# Nanobody variants against a Steinernema autophagy-related protein

Target, an autophagy-related protein from Steinernema: MLGPYPKRAMYKKSFQESRNFADRRVQFQRVQQSNPDKVPVIIERYAGETALPEMDSCQFLVHADTTLSQLIYLVRVRLQLTPSQALMLYVNNAMVSSSTTIRRVQRDFANEDGFVYITYASQSAFG

Starting nanobody binder, numbered sequentially along the chain: QVQLQESGGGLVQPGGSLRLSCAASGSSIINYNMGWYRQAPGKQREQVATISSGGSIKYADSVKGRFTISRDNAKNTVYLQMNSLKPEDTAVYYCNATRYVGPWLELGSWGQGTQVTVSS

In silico complex, binder last:
Amino acid sequence: MLGPYPKRAMYKKSFQESRNFADRRVQFQRVQQSNPDKVPVIIERYAGETALPEMDSCQFLVHADTTLSQLIYLVRVRLQLTPSQALMLYVNNAMVSSSTTIRRVQRDFANEDGFVYITYASQSAFG
Amino acid sequence: QVQLQESGGGLVQPGGSLRLSCAASGSSIINYNMGWYRQAPGKQREQVATISSGGSIKYADSVKGRFTISRDNAKNTVYLQMNSLKPEDTAVYYCNATRYVGPWLELGSWGQGTQVTVSS
């Protein structure tokens, strides 16, 4: 039962919460083997975000040479954001230089399951 | 996998017309959703027109009635016919291809862009 003002979308399980480690590891290995020039990335809205919409999918294949600044662009387009709407990306809850390629992000920040986890928000998050 | 090359841009007077082409190679576009986007200096890239693999078309309000997107799967090419051009249409125009691979959405298939300049 939900409380007095339920935020059902805010309680939706994330990709990691809805799948055990073994399944995520198998899924990563399969998608990576089939797509050697791309990086599988999980992109999800920050749980506390109230201004930006949720995307209809969290599972993306991104060309390895894509920079984080280019990825911000792709996410803005998918969310149909206006120029006045801010968008920030966090890798493992931390800001990473926008010039960093997704290949380097995978090398340096991938989860133990193999996936790169990215969170988007309209303002500073994670302190 | 799919590689995109835009062409057909140029300098045109207000009220004029241009036809942009997006030639694809490396893969057939038959199963891709295709789109035209544009970016003016100092602004973010915005959606102009999209055409799904099934032929469903959408336009930005700012170009509706003036621009027409089409695809020719046999020629592996997508077009943007731009009529009644205005100075605010000045931008680099980009073609984009997306599709699902199982549950995964393939991102980042973009061309290099073609410059459209509308000025007197």

All structures were modelled, and effects on binding were predicted from those models rather than measured.

## CDR3 along the target strand

The first variant made two changes in the binder's CDR3 loop, L107R and G108Y. L107 had rested against target F60 and L74 and shared a backbone hydrogen bond with target L61, while G108 only grazed target L74. For this variant, predicted affinity fell sharply relative to the starting design, which remained the current lead. No reliable binding pose emerged. A charge at a hydrophobic contact was a plausible cause, although the added bulk at position 108 could also have contributed.

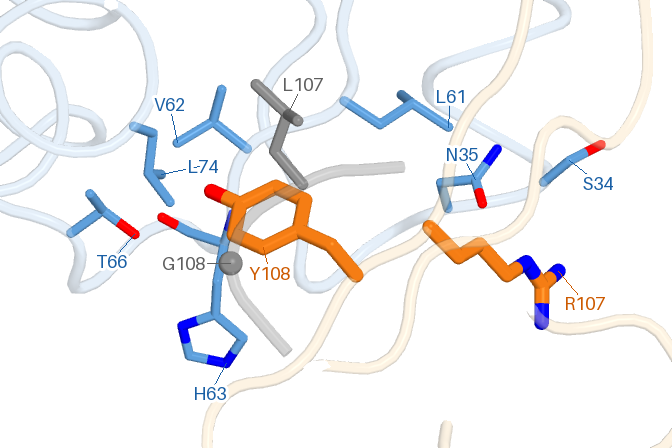
L107R and G108Y laid onto the earlier pose near target L61, H63 and L74, with old side chains in gray, new ones in orange and target residues in blue. Dashes in these pictures mark polar contacts in a single prediction; the description keeps to bonds found in a majority of the models.

The binder change W104N replaced a tryptophan that lay among target V31, P40, I42, Q59, F60, L61 and F115. With W104N, the binder was predicted to hold the target far less avidly, and it could not be placed with confidence. The small, polar asparagine probably could not fill the largely hydrophobic pocket that the indole ring had occupied.

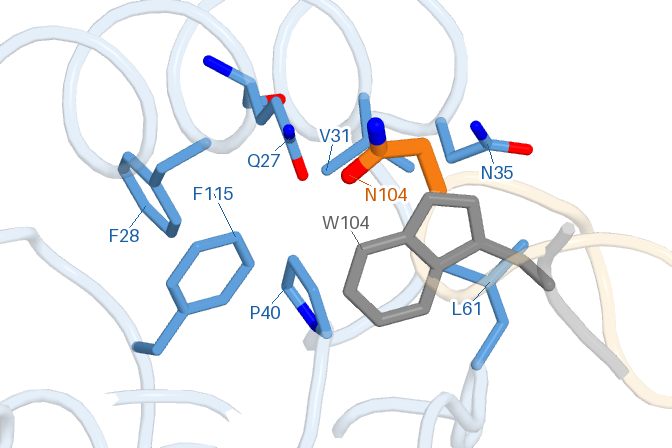
W104N laid onto the earlier pose, with target V31, P40, L61 and F115.

W104P and L105W altered the same binder tryptophan and its neighbor. L105 had contacted target F60 and R78 and formed backbone hydrogen bonds with Q59 and L61 in a target strand. Should the binder carry both changes, its affinity was expected to drop steeply. The modelled complex was uncertain. Tryptophan one position along apparently did not compensate for its removal from the pocket, and proline may have distorted the adjoining backbone.

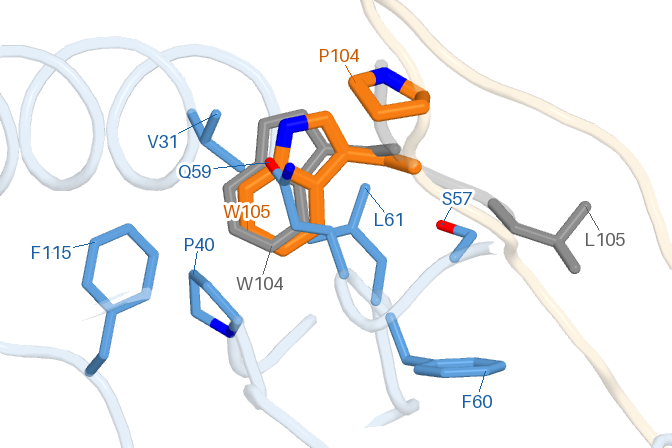
W104P and L105W, with target V31, P40, F60 and L61.

The next variant combined L105R and E106L in the binder. L105 had lain against target F60 and R78, and E106 had formed a salt bridge with target K38. The takeaway was that computed binding deteriorated greatly. No dependable pose was found. Arginine may have been unwelcome beside the positively charged target R78, but its effect could not be separated from that of replacing the glutamate.

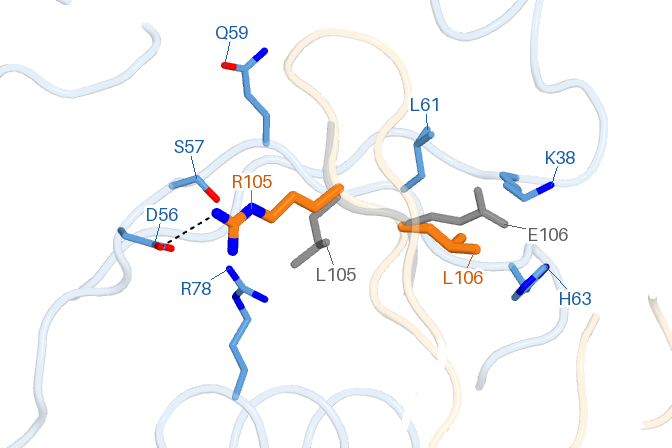
L105R and E106L, with target K38, Q59, L61 and R78.

Y100F removed the hydroxyl from a binder tyrosine that brushed target D56 and R78, while L105G removed the side chain that met target F60 and R78. For this pair, predicted affinity fell far below that of the current lead, and the new contacts could not be established. Glycine seemed the likelier cause, since it would both give up hydrophobic contact and loosen a backbone paired with the target strand, but neither change was tested alone.

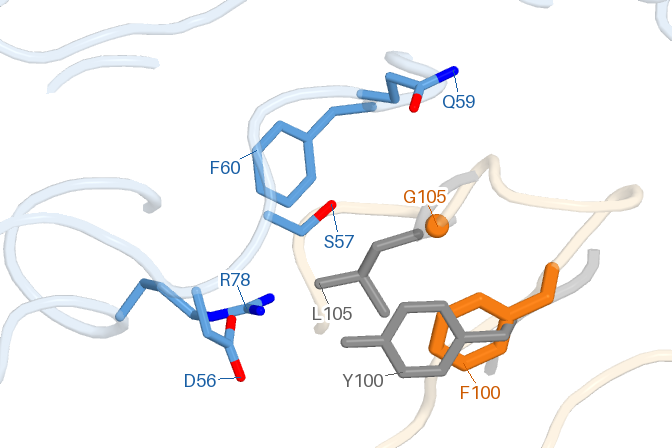
Y100F and L105G, with target D56, F60 and R78.

## Side chains around target K38 and F60

E106A shortened the binder glutamate that had paired with target K38. With this change, the binder was predicted to bind much as before, and the current lead was kept. A106 lost the salt bridge and touched target L61 instead. The charge pair probably contributed little, or the new nonpolar contact made up for it.

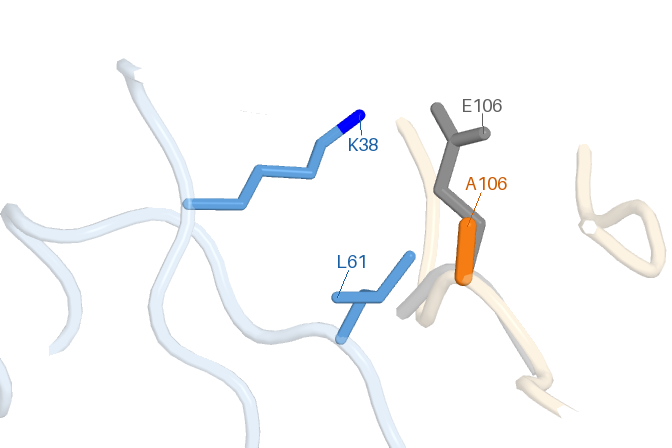
E106A, with target K38 and L61.

L107Y put an aromatic ring in place of the binder leucine that contacted target F60 and L74. Should the binder carry L107Y, its affinity was expected to hold about steady, and the change was not adopted. Y107 kept both contacts and the backbone hydrogen bond with target L61. The site appeared to have room for a ring without rewarding the extra size.

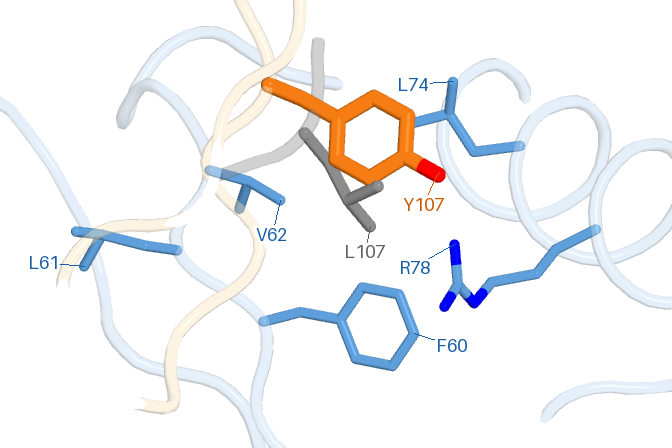
L107Y, with target F60, L61 and L74.

Y100V and L105Y replaced the binder tyrosine at the fringe of target D56 and R78 and the leucine lying on target F60 and R78. The upshot was that predicted binding held roughly steady, so neither was carried forward. V100 made no persistent contact. Y105 retained the backbone bonds to target Q59 and L61 and rested on target S57 and F60, while binder Q1 gained a hydrogen bond to target H63. This suggested that a ring could stand in for leucine at 105 and that Y100 was dispensable, although opposing effects might have cancelled.

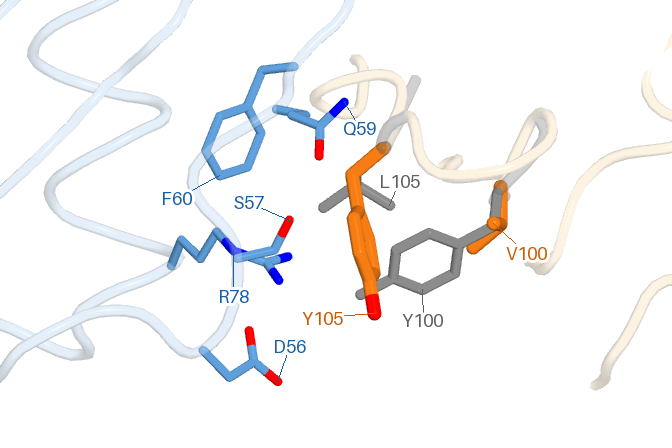
Y100V and L105Y, with target D56, S57, F60 and R78.

L107K introduced lysine where the binder's leucine had met target F60 and L74. For this variant, computed affinity fell steeply relative to the current lead, and no credible pose remained. Because leucine and tyrosine both suited the position, the likely problem was the cost of burying a charge against a nonpolar surface. The same reasoning would fit the earlier variant containing L107R.

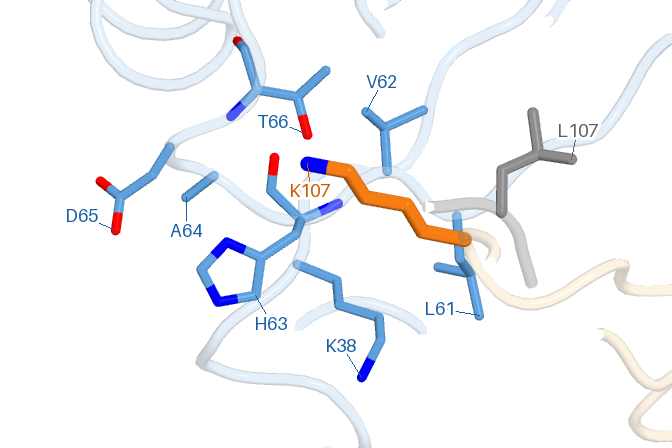
L107K laid onto the earlier pose, with target L61, V62 and H63.

## CDR3 near target Q59 and L61

P103Y exchanged a binder proline that had leaned on target Q59. With P103Y, the binder was predicted to bind about as avidly as before, and the current lead stayed in place. Y103 only skimmed target S57 and Q59, and binder Q1 came into contact with target H63. Neither the rigidity of proline nor its close contact seemed essential here.

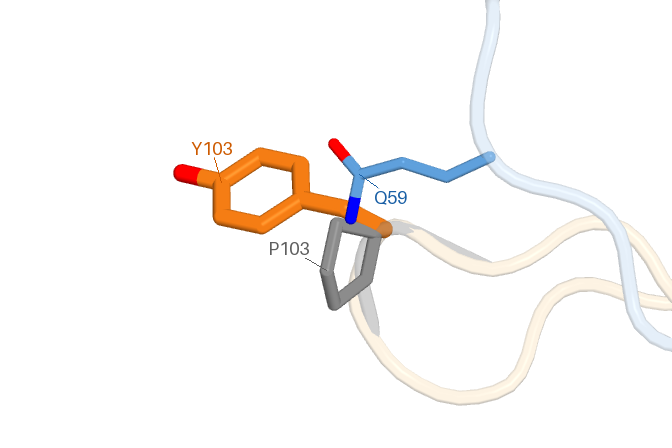
P103Y, with target Q59.

V101L and W104L changed the binder valine that touched target L61 and the tryptophan in the pocket lined by target V31, P40, I42 and F115. Should the binder carry both leucines, its affinity was expected to fall. Its position on the target was unresolved. Leucine is hydrophobic but may have been too small to replace the indole, and a cost from enlarging residue 101 could not be excluded.

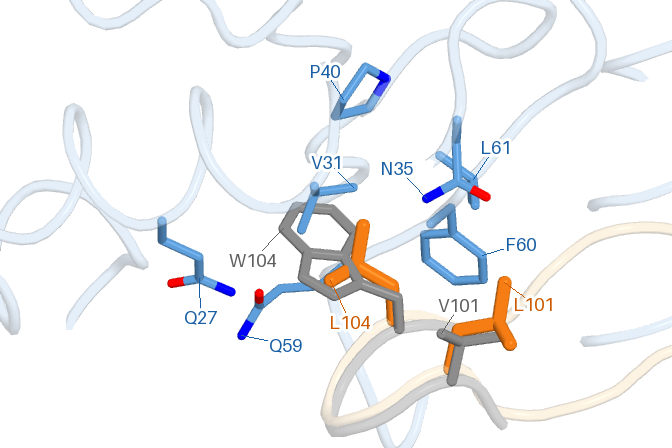
V101L and W104L, with target V31, P40, F60 and L61.

L105A and L107R replaced both binder leucines that contacted target F60, one also reaching target R78 and the other target L74. The takeaway was a large deterioration in predicted binding, with no trustworthy model of the complex. Arginine at 107 probably met the same difficulty as lysine, and alanine at 105 may have covered too little of the target's phenyl ring.

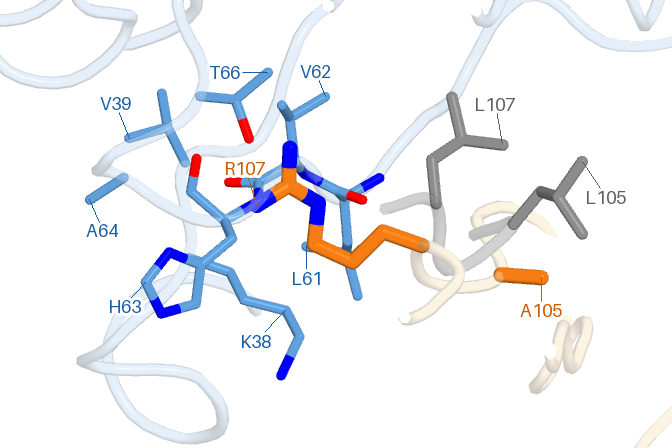
L105A and L107R laid onto the earlier pose, with target K38, L61 and H63.

W104Q and L105S placed polar side chains where the binder had filled the target pocket and contacted target F60 and R78. For this variant, predicted affinity fell far below that of the current lead, which was still the starting design. No convincing pose was obtained. Losing adjacent hydrophobic side chains was the likely reason, in line with the result for W104N alone.

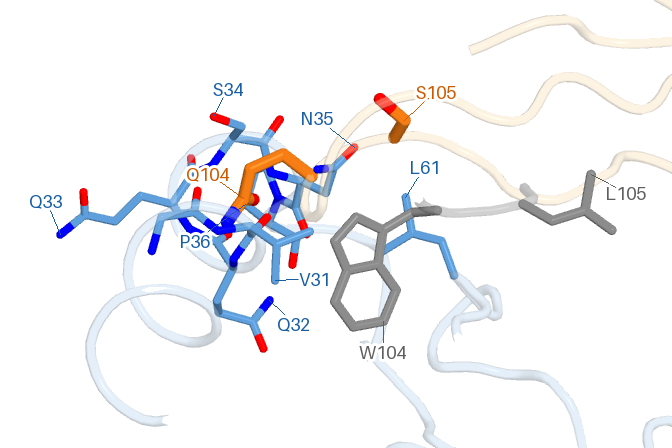
W104Q and L105S laid onto the earlier pose, with target V31, N35 and L61.

## CDR3 from target Q59 to the helix bearing L74

P103S and G108N changed the binder proline beside target Q59 and the glycine that grazed target L74. With both, the binder was predicted to bind more avidly, and this variant became the current lead. S103 formed a hydrogen bond to target Q59, N108 still only grazed target L74, and binder R45 gained a contact with target V77. The hydrogen bond may have helped, as may a less flexible backbone at 108, but neither change was isolated.

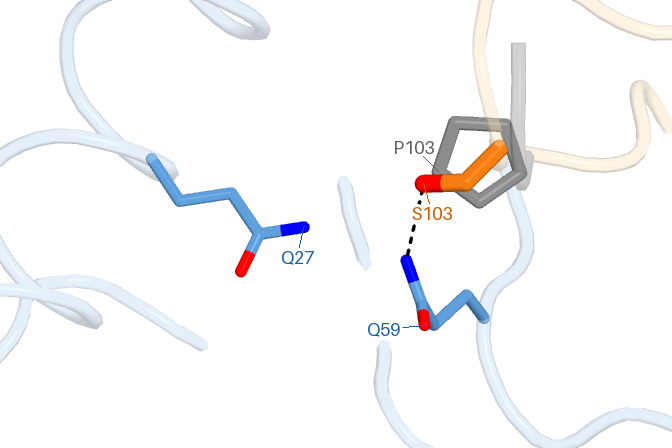
P103S, with target Q27 and Q59.

S103E and N108V then replaced the binder serine bonded to target Q59 and the asparagine at the edge of target L74. Should the binder carry this pair, its affinity was expected to rise, and both changes entered the current lead. E103 lightly touched target R19, Q27, S57 and Q59 without the hydrogen bond, and V108 remained marginal to target L74. Binder R99 came near target K38, a potentially repulsive pairing. These contacts did not explain the gain, though attraction between E103 and target R19 or valine's preference for an extended backbone might have contributed.

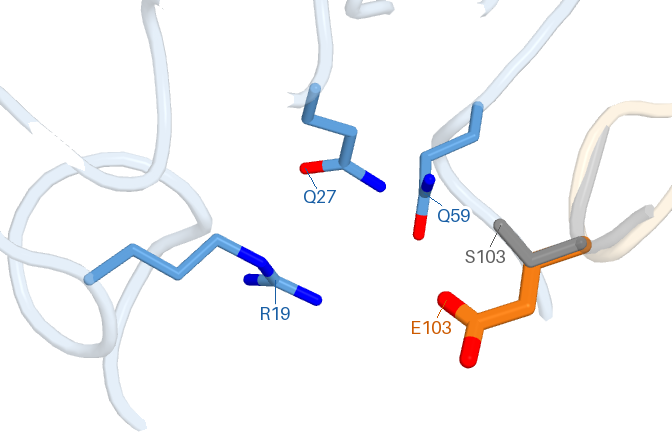
S103E, with target R19, Q27 and Q59.

L105Q and E106N were made in this lead, where binder L105 lay on target F60 and paired with the target strand, and binder E106 touched target K38. The upshot was that computed binding deteriorated severely, and both changes were dropped. Q105 kept the backbone bonds and the contact with target F60 and added a hydrogen bond to target R78, while N106 still touched target K38. Elsewhere, binder Q1 lost its packing against target H63, and binder Q44 lost its hydrogen bond and packing with target Q80. The local contacts did not account for so large a loss, but partial burial of a polar amide or a shift of the framework may have been costly.

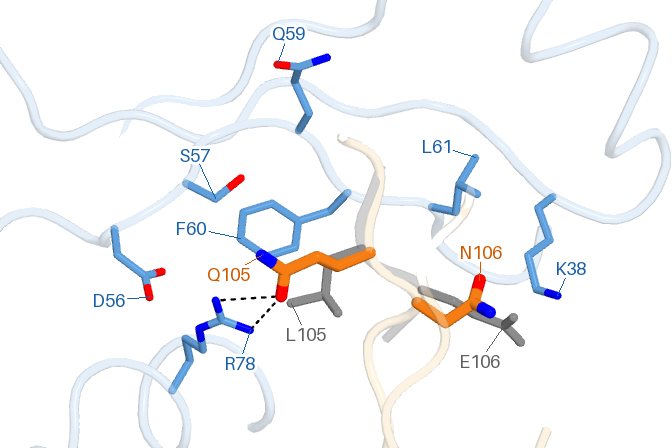
L105Q and E106N, with target K38, F60 and R78.

S109L replaced a binder serine that scarcely reached target L74. For the S109L variant, predicted affinity rose relative to the current lead, and the change was kept. L109 settled against target Q70 and L74, and binder L107 regained the contact with target L74 seen in the starting design. The larger, nonpolar side chain probably extended the hydrophobic interface along this target helix.

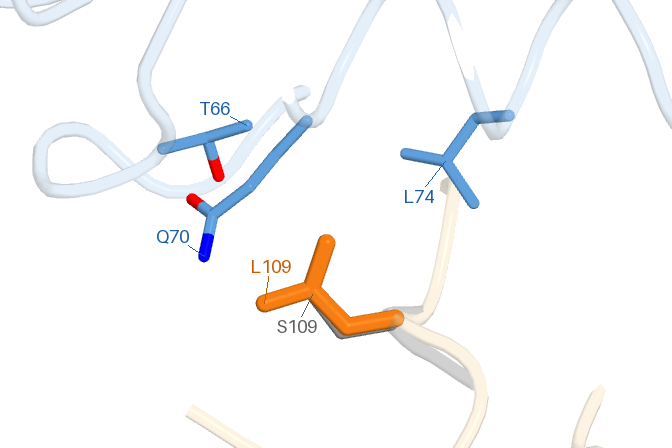
S109L, with target T66, Q70 and L74.

## The interface as a whole

The best design carried P103E, G108V and S109L relative to the starting nanobody and was predicted to bind far better, with a confidently modelled interface.

Final sequence: QVQLQESGGGLVQPGGSLRLSCAASGSSIINYNMGWYRQAPGKQREQVATISSGGSIKYADSVKGRFTISRDNAKNTVYLQMNSLKPEDTAVYYCNATRYVGEWLELVLWGQGTQVTVSS

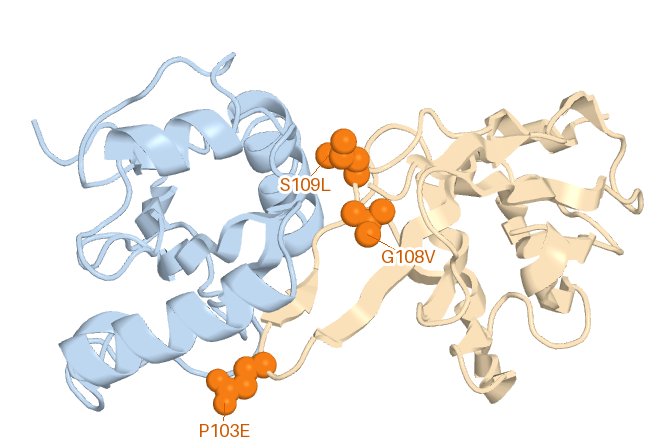
The whole final complex, with the target in pale blue, the binder in pale orange and the side chains of P103E, G108V and S109L as orange spheres.

The predictions favored a CDR3 that paired its backbone with target Q59 and L61 and presented large hydrophobic side chains along that strand. Binder position 104 was best left as tryptophan, in the pocket formed by target V31, P40, I42, F115 and the strand itself. Binder positions 105 and 107 suited leucine or tyrosine against target F60, and leucine at 109 extended the contact to target Q70 and L74. The framework added contacts whose importance was not tested: binder Q1 with target H63, binder Q44 and R45 with target Q80, and binder R45 and W110 with target Y73 and V77.

Binder positions 100, 103, 106 and 108 appeared more permissive. Glutamate at 103 and valine at 108 were favored as a pair, and the salt bridge from 106 was dispensable. The predictions disfavored every variant that replaced W104, put a positive charge at 107, or placed a small, charged or strongly polar residue at 105, although position 105 was only ever changed alongside another.